Engineer: The target is an archaeal protein annotated as a DNA polymerase beta subunit, possibly just one domain of it, and the binder is an antibody Fv.

Target sequence: MIELARSWVSSLGFEVSAFLVGSYARGDFNLWSDVDIVLVSDVFSGNPLKRLENLDPPPGFQVIPLTVSEFRRLVEKRNPLAMEALEHGVVLRDDLRIRGGV

Starting design: VH: QVQLQESGAGLVKPSETLSLTCGVAGGSISAFDYSWIRQPPGKGLEWIGEIYRLRRTNYNPSLKSRVTISVDTSKSQFSLKLSSVTAADTAVYYCARAHGVLTPISGLQYWGQGTLVTVSS VL: DIQMTQSPSILSASVGDRVTITCRASQSDYIFIAWYQQKPGKAPTLVIYDDTKLQSGVPSRFSGTESGTEFTLTISSLQPDDFATYYCQQLSYYTSTFGQGTKLEIK

Computed backbone of the complex, before any changes:
């Protein structure tokens, strides 16, 4: 399950940090229906539809495509989604060293 | 461009359920966050709630027990139900969409034109 | 529950004036501020988001500031088109609240 997400994120052809967040144990759906992947990269521009246009994640994942600037603002305000990505989410890929490569 | 259009009954009887639909044209409904806001005549704006990309809803605590926001992706619509209405629920109701990825960092760029709902016997 | 206090309720000003509208939040954590302009019979339009960022197409005479729990919208040289009602909106991960509004009227 996490390995499916890691495999997909590893296939992305651009510099990105990626974190598995949210509660996929929360819903009445299968394990994948509530799973969010936070992507942080400066390749993203424009609205969410434009950012998602060329991303084809496996079924059951929702992608949240943030720029570095947007992610930084969320962290500055202690936004719960960003703090989960920074502190508790599963690191799938971390090209930008957001978690410091640890 | 993205267009939002509120629709539903303009008159609702006390104790019944107010039901509105927001039609979304010009984009994928699943990529964005959507909100309902109301404005009593001559008064300020009141946030009712939001739905985040088809899954998470957040509601104004003062309305939470009476509010349901839902989505129908096959019709590119999202909906508001407000149960047990009184005259205090008379307002112009707006649907709105976030500008960017998350409402907190982007605000609400797109608004419907609003629809008046009157609660009266 | 996050309280927003917007002031003043009514602001009378002349074309060319510099005007400032203030919103105070009961806390600063998790809070982003957006500002909206609303003309009679119309839906609000976004002016400022993310505390200080100018929405595309909004004139540069509009600016926002943030300092702790105090947020401002400033119009540096008031134009005829700027007479409207202005609302701040706090945006948190959990809830949102609008300020009470400021009616900006011609003197």
């Amino acid at each position: 399950m996490i390995e499916l997400a890691r495999s997909w994120v590893s296939s992305l052809g651009f510099e990105v940090s990626a974190f598995l967040v949210g509660s996929y144990a929360r819903g009445d759906f299968n394990l994948w229906s509530d799973v969010d992947i936070v992507l942080v990269s400066d390749v993203f521009s424009g609205n969410p539809l434009k950012r998602l246009e060329n991303l084809d994640p496996p079924p059951g994942f929702q992608v949240i495509p943030l720029t570095v600037s947007e992610f930084r603002r969320l962290v500055e305000k202690r936004n719960p989604l960003a703090m989960e990505a920074l502190e508790h989410g599963v690191v799938l890929r971390d090209d930008l060293r957001i978690r410091g490569g640890v | 461009q993205v267009q939002l259009q509120e629709s539903g009954a303009g008159l609702v009887k006390p104790s019944e359920t107010l039901s509105l639909t927001c039609g979304v044209a010009g984009g994928s409904i699943s990529a964005f966050d959507y909100s309902w806001i109301r404005q009593p005549p001559g008064k300020g704006l009141e946030w009712i709630g939001e739905i985040y990309r088809l899954r998470r809803t957040n509601y104004n605590p003062s309305l939470k027990s009476r509010v349901t926001i839902s989505v129908d992706t096959s019709k590119s619509q999202f909906s508001l139900k407000l149960s047990s209405v009184t005259a205090a629920d008379t307002a112009v109701y707006y649907c709105a969409r976030a500008h960017g990825v998350l409402t907190p960092i982007s605000g609400l760029q797109y608004w419907g034109q609003g629809t008046l709902v009157t609660v009266s016997s | 529950d996050i309280q927003m206090t917007q002031s003043p309720s009514i602001l009378s000003a002349s074309v060319g004036d510099r005007v400032t509208i203030t919103c105070r939040a009961s806390q600063s954590d998790y809070i982003f501020i957006a500002w909206y302009q609303q003309k009679p019979g119309k839906a609000p339009t976004l002016v400022i988001y993310d505390d200080t960022k100018l929405q595309s197409g909004v004139p540069s005479r509009f600016s926002g500031t943030e300092s702790g729990t105090e947020f401002t919208l400033t119009i540096s040289s008031l134009q005829p088109d700027d007479f409207a009602t202005y609302y701040c909106q706090q945006l948190s991960y959990y809830t949102s609240t609008f300020g009470q509004g400021t009616k900006l009227e011609i003197k």

Where does the antibody sit?

Analyst: It covers a surface of helices, loops and a strand, where hydrophobic side chains lie among charged ones. All structures and binding effects here are computed, and would take experiments to confirm. HC and LC mark the antibody's heavy and light chains, and residues without either label belong to the target. Numbering is sequential along each chain, with no antibody scheme applied.

Engineer: The starting design is our running best. What does HC Y52R + LC D51L do to it?

Analyst: The pair ranks far worse and is not kept. HC Y52, in CDR-H2, only grazes target I64, while LC D51, in CDR-L2, forms salt bridges with R73 and K77. The variant has no reliable pose from which to read new contacts. Losing the acid beside those basic residues is a plausible cause, but this trial cannot separate the substitutions.

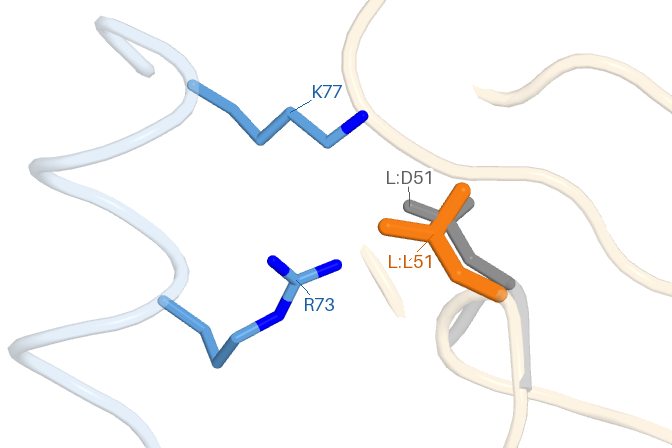
LC D51L overlaid on the earlier pose, with the old side chain gray, the new one orange, and target R73 and K77 blue. Here and below, any dashes link polar atoms that lie close in one sampled model; the text counts only contacts that most of the models share.

Engineer: How about HC A31V + HC I105L?

Analyst: Predicted affinity rises, and this becomes the running best. In CDR-H1, valine retains alanine's contacts with target P48 and L49 and also reaches L52. In CDR-H3, leucine rests against E70 and L74 as isoleucine does, while nearby HC V101 loses contact with P65. Fuller coverage of the hydrophobic patch around L52 may explain the gain, though neither substitution is tested alone.

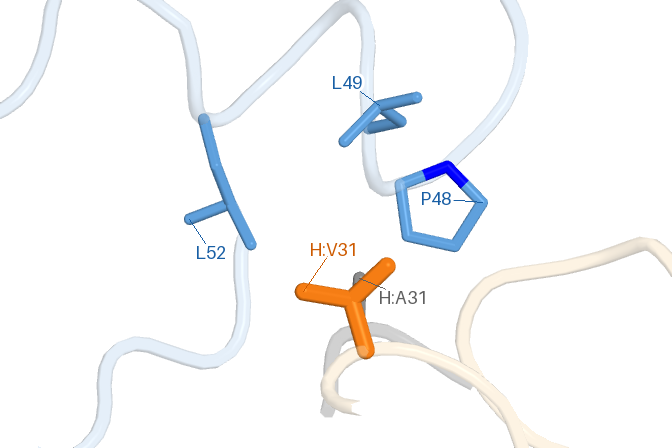
HC A31V beside target P48, L49 and L52.

Engineer: With those carried forward, what happens with LC D51Q?

Analyst: It is predicted to impair binding severely, so aspartate stays. The salt bridges to target R73 and K77 require a negative charge, and with glutamine the antibody cannot be placed with confidence. Glutamine is polar but neutral and longer, which suggests that hydrogen bonding ability alone is not enough here.

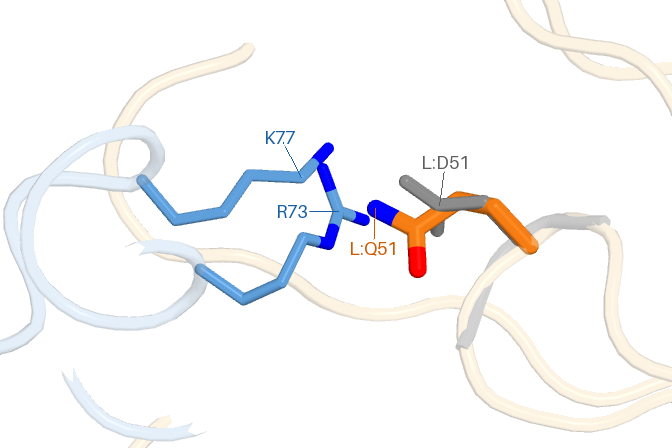
LC D51Q superimposed on the earlier pose, with target R73 and K77.

Engineer: What about HC H99D, in CDR-H3?

Analyst: That ranks better and joins the running best. Histidine and aspartate both make only glancing contact with target N47 and P48, and HC V101 loses its packing against P48. These contacts do not explain the improvement.

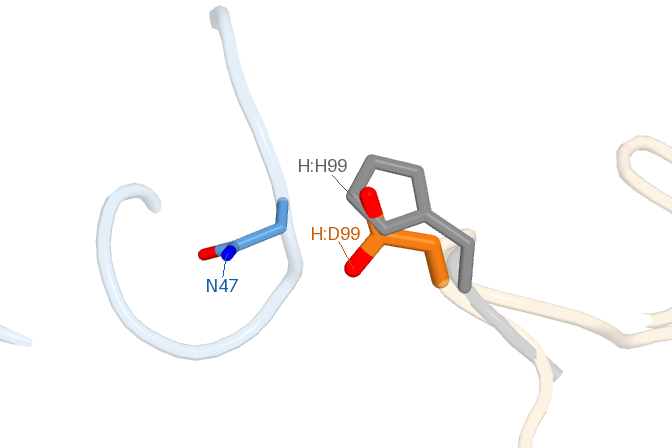
HC H99D near target N47.

Engineer: How does HC Y52F compare?

Analyst: Predicted affinity is about the same, and tyrosine is retained. Either ring just brushes target Q62 and I64, so the hydroxyl seems to contribute little. Elsewhere, HC R55 gains contact with D34, and HC R56 settles against R26, bringing like charges close.

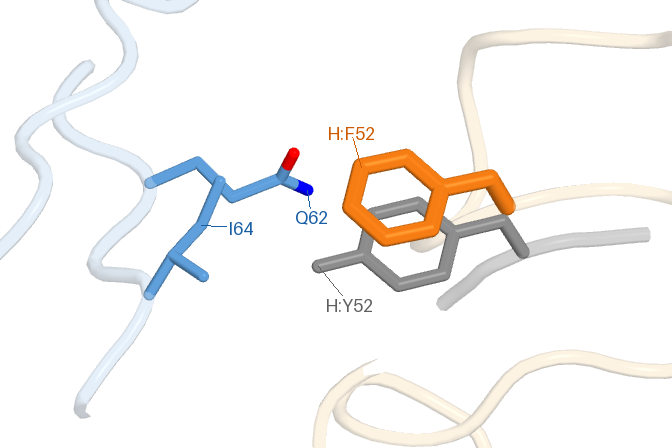
HC Y52F with target Q62 and I64.

Engineer: And HC V101S, in CDR-H3?

Analyst: The ranking hardly moves, so valine stays. Valine lies against target R51, P65 and L66. Serine keeps only P65 but hydrogen bonds to its backbone, while HC L102 picks up I64 and HC R55 picks up D34. The new interactions may offset the lost packing.

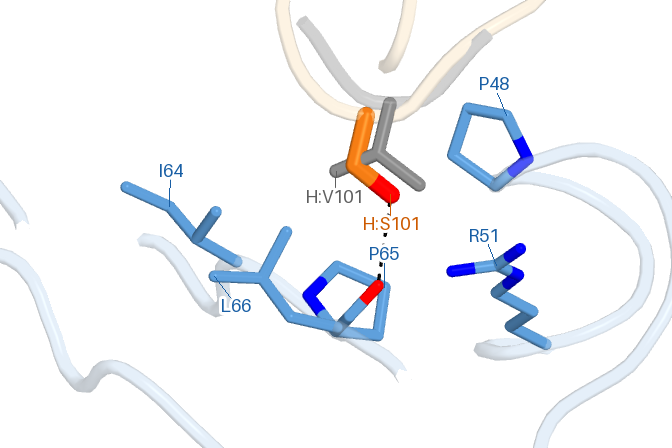
HC V101S among target P48, R51, I64, P65 and L66.

Engineer: What comes of HC L105D + LC D50W?

Analyst: By the model, this variant is much less likely to bind, and it is set aside. HC L105 packs against target E70 and L74, whereas aspartate finds no stable partner. In CDR-L2, tryptophan trades the salt bridge between LC D50 and R73 for packing against E70 and R73. An acid probably suits neither hydrophobic L74 nor acidic E70, and the lost charge pair may also hurt, but their shares are unknown.

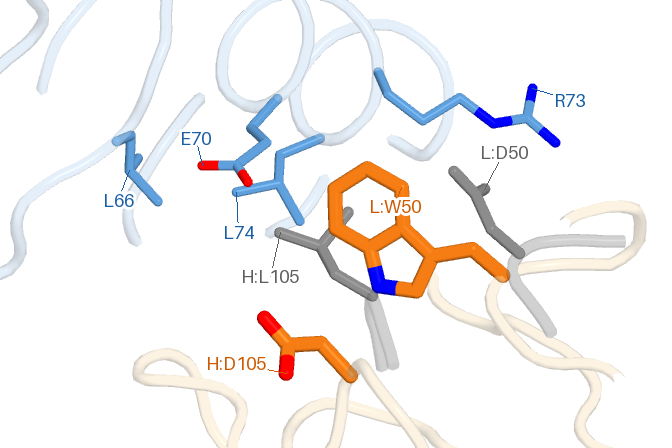
HC L105D + LC D50W with target L66, E70, R73 and L74.

Engineer: What does LC D29E do in CDR-L1?

Analyst: It leaves predicted binding essentially unchanged and is not adopted. Aspartate skims target K77 and R78 in the running best, and the longer glutamate forms a salt bridge with R78. An added charge pair need not help, perhaps because ordering a flexible side chain and displacing water carry a cost.

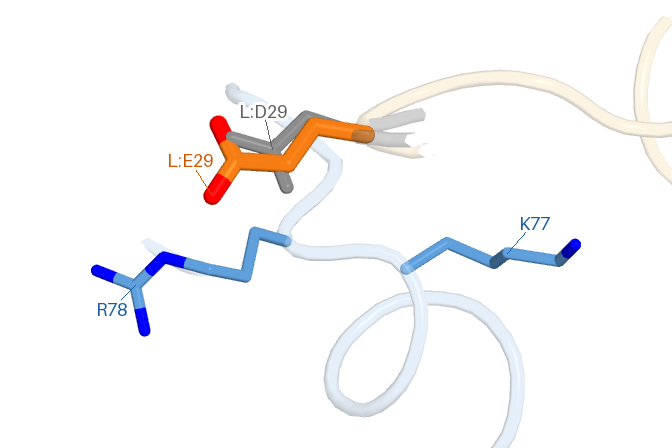
LC D29E beside target K77 and R78.

Engineer: How does HC R53F fare in CDR-H2?

Analyst: It ranks about level, so the running best keeps arginine. Arginine lies against target Q62 and hydrogen bonds to the backbone of V63. Phenylalanine gives up that bond and packs against Q62 and I64, while HC R55 gains a salt bridge to D34 and LC Y94 reaches G27. This strand appears to accept either a polar or a hydrophobic partner.

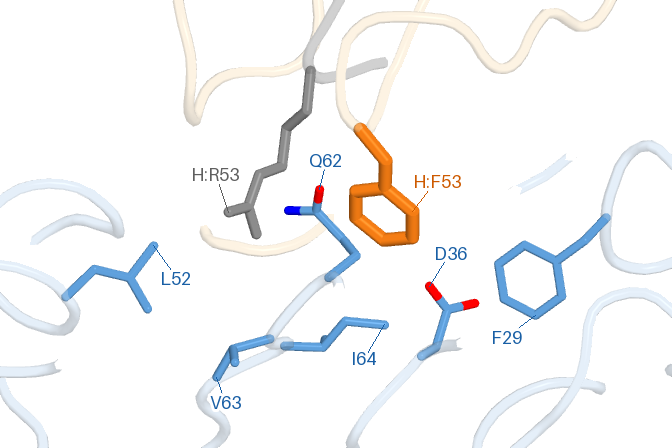
HC R53F with target residues including Q62, V63 and I64.

Engineer: What about LC Y93W, in CDR-L3?

Analyst: Predicted affinity holds steady, and tyrosine remains. Tyrosine covers target P80 and L81, and the larger tryptophan extends to R26 and N79 as well. HC R55 also engages D34. The wider footprint brings no evident benefit, so covering P80 and L81 may be all this ring needs to do.

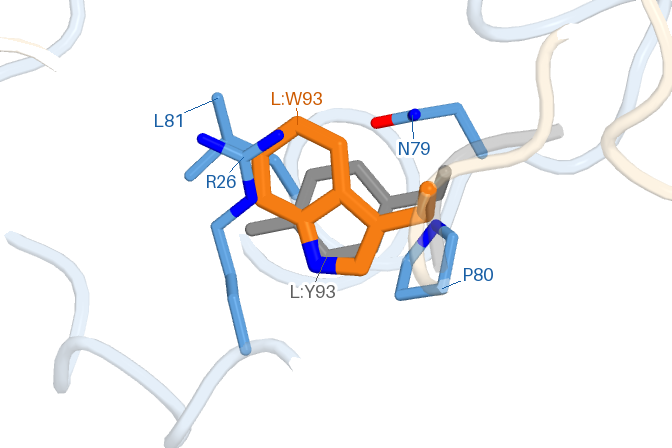
LC Y93W against target R26, N79, P80 and L81.

Engineer: Back in CDR-L1, what is the result of LC F32E?

Analyst: Predicted affinity falls, and the substitution is dropped. Phenylalanine spans target R73, L74 and K77 along a helix, but glutamate touches only K77. Although LC D50 gains contacts with R73, they apparently do not compensate. Despite the positive charges nearby, this spot seems to favor a nonpolar ring that can lie against the leucine.

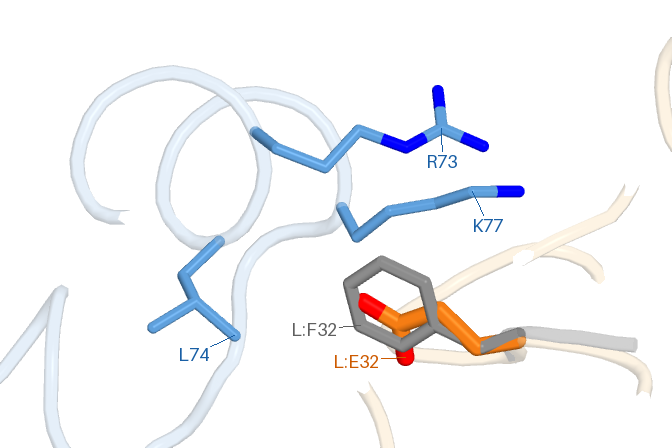
LC F32E beside target R73, L74 and K77.

Engineer: And the trial of LC Y94L?

Analyst: The model finds it about as likely to bind, and the running best stands. This CDR-L3 tyrosine leans on target P80, whereas leucine makes no lasting contact. HC R55 meanwhile gains packing and a salt bridge with D34, so the ring's contribution is probably either small or offset.

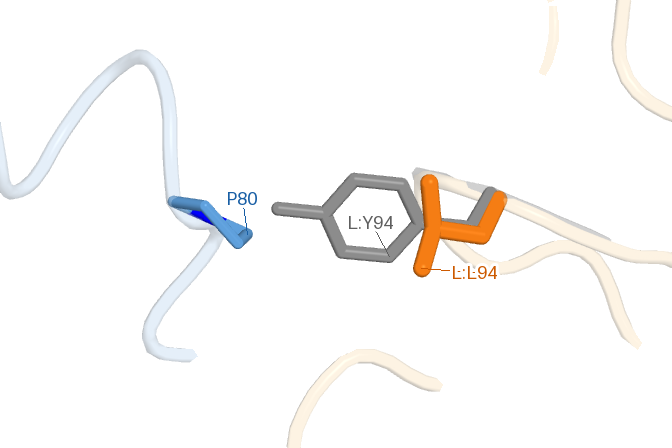
LC Y94L near target P80.

Engineer: What happens with HC R55S, in CDR-H2?

Analyst: There is no appreciable change in rank, and arginine is kept. It forms a salt bridge with target D36, hydrogen bonds to Q62 and the S33 backbone, and packs against Q62. Serine holds none of these, so the contacts do not account for the tie. The arginine switches partners between variants, which may mean it is only loosely held.

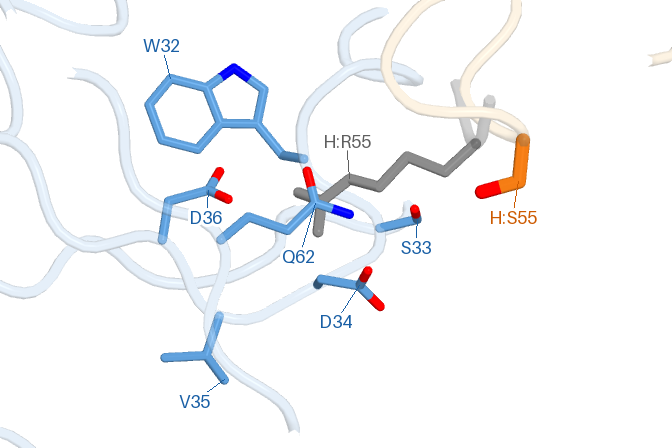
HC R55S with target residues including S33, D34, D36 and Q62.

Engineer: How does HC D99E turn out?

Analyst: It roughly ties with the running best, which retains aspartate. Where aspartate only grazes target N47 and P48, glutamate reaches far enough to hydrogen bond with N47, and HC V101 gains contact with I64. Since the acids perform alike, their charge may matter more than that bond.

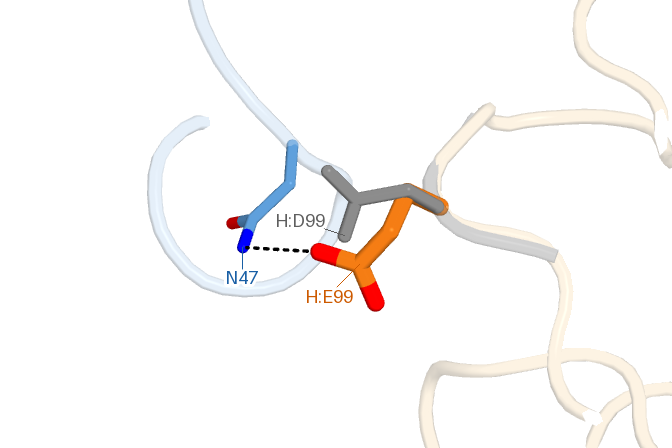
HC D99E beside target N47.

Engineer: What does LC F32Y do?

Analyst: It ranks worse, so phenylalanine stays. Tyrosine holds on to target K77 but loses R73 and L74, just as glutamate does, while HC L105 and LC D50 gain packing against R73. An aromatic ring is evidently not sufficient. The added hydroxyl may keep the ring from seating against L74.

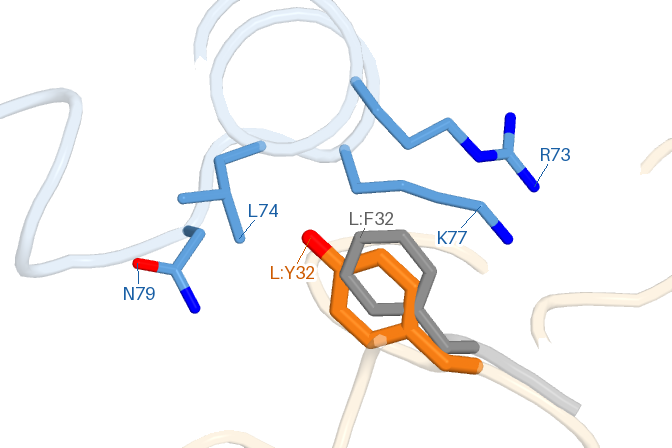
LC F32Y with target R73, L74, K77 and N79.

Engineer: And LC D51Y?

Analyst: Predicted affinity falls sharply, and the variant is discarded. A bulky neutral ring replaces the acid that pairs with target R73 and K77, and no dependable pose emerges. Glutamine and tyrosine differ greatly in shape yet fare alike, as does the pair containing leucine, which points to the missing charge as the common cause.

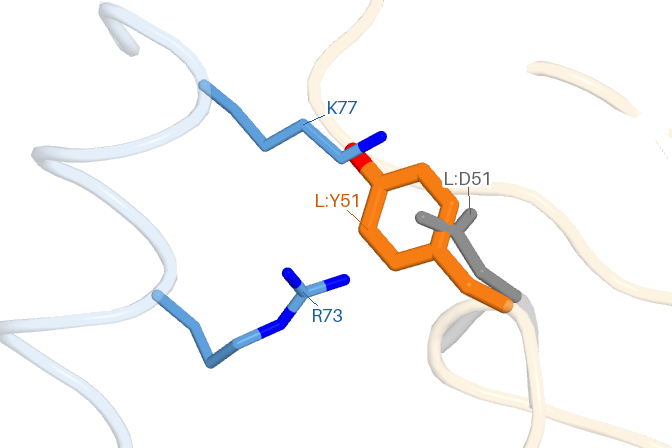
LC D51Y laid over the earlier pose, with target R73 and K77.

Engineer: What about LC Y30D, in CDR-L1?

Analyst: This is predicted to improve binding and becomes the running best. Both residues form a backbone-to-backbone hydrogen bond with target K77 and touch P80. Aspartate gives up tyrosine's packing against R78, but lies against N79 and hydrogen bonds to it. Around it, LC D29 takes up R78, LC D50 gains a backbone hydrogen bond with R73, and LC F32 loses R73. HC R55 also pairs with D34. A short polar side chain may fit this target loop better, though the other adjustments could contribute.

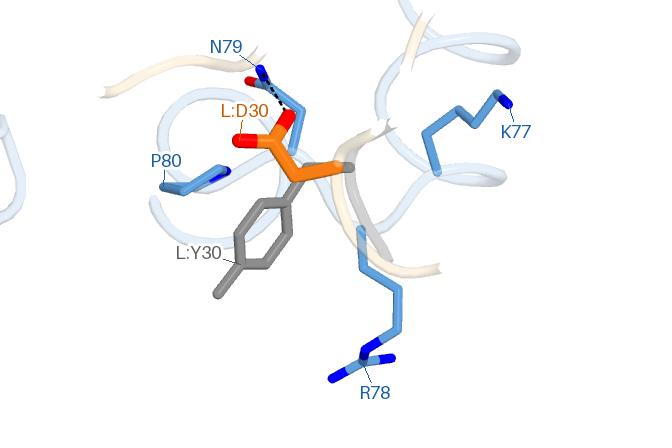
LC Y30D with target K77, R78, N79 and P80.

Engineer: On that background, how does LC F32Q + LC D50E compare?

Analyst: It ranks far worse, and neither substitution is kept. Glutamine only brushes target L74 and K77, where phenylalanine packs. Glutamate preserves the backbone hydrogen bond with R73 but loses aspartate's packing and salt bridge. The pose also shifts, with HC F32 leaving N47 and L49 and HC V101 leaving L66. The light chain's hold on this helix may help position the heavy chain, but the trial cannot assign the loss to either substitution.

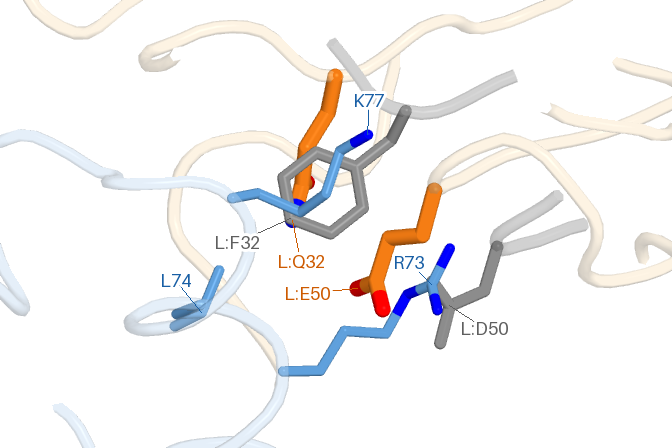
LC F32Q + LC D50E beside target R73, L74 and K77.

Engineer: Which design is the best overall?

Analyst: The one carrying HC A31V + HC H99D + HC I105L + LC Y30D. It ranks far better than the start, and its interface is predicted with confidence.

Final design: VH: QVQLQESGAGLVKPSETLSLTCGVAGGSISVFDYSWIRQPPGKGLEWIGEIYRLRRTNYNPSLKSRVTISVDTSKSQFSLKLSSVTAADTAVYYCARADGVLTPLSGLQYWGQGTLVTVSS VL: DIQMTQSPSILSASVGDRVTITCRASQSDDIFIAWYQQKPGKAPTLVIYDDTKLQSGVPSRFSGTESGTEFTLTISSLQPDDFATYYCQQLSYYTSTFGQGTKLEIK

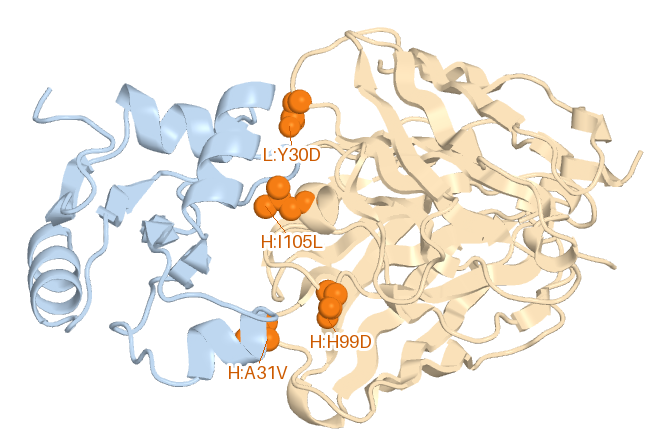
The whole final complex, with the target pale blue, the binder pale orange, and side chains that differ from the start as orange spheres.

Engineer: So what does this target want from a binder?

Analyst: The predictions most clearly favor a close match to the target helix bearing R73, L74 and K77. That means aspartate at LC 51 to pair with the basic residues, and phenylalanine at LC 32 to cover L74. They also favor aspartate at LC 50 against R73 and a hydrophobic residue such as leucine at HC 105, although that evidence comes from paired substitutions.

Beyond that helix, they favor aspartate at LC 30 beside target N79, and an acid at HC 99 for reasons the contacts leave unclear. Valine at HC 31, part of a favorable pair, joins HC F32 on the hydrophobic patch around P48 and L49. The single substitutions tried at HC 52, 53, 55 and 101 and at LC 29, 93 and 94 make little difference, even when contacts appear or vanish.

The predictions argue against removing the charge at LC 51 or adding polarity at LC 32, even a hydroxyl. They also suggest caution about replacing LC D50 or placing an acid at HC 105, next to target E70 and L74.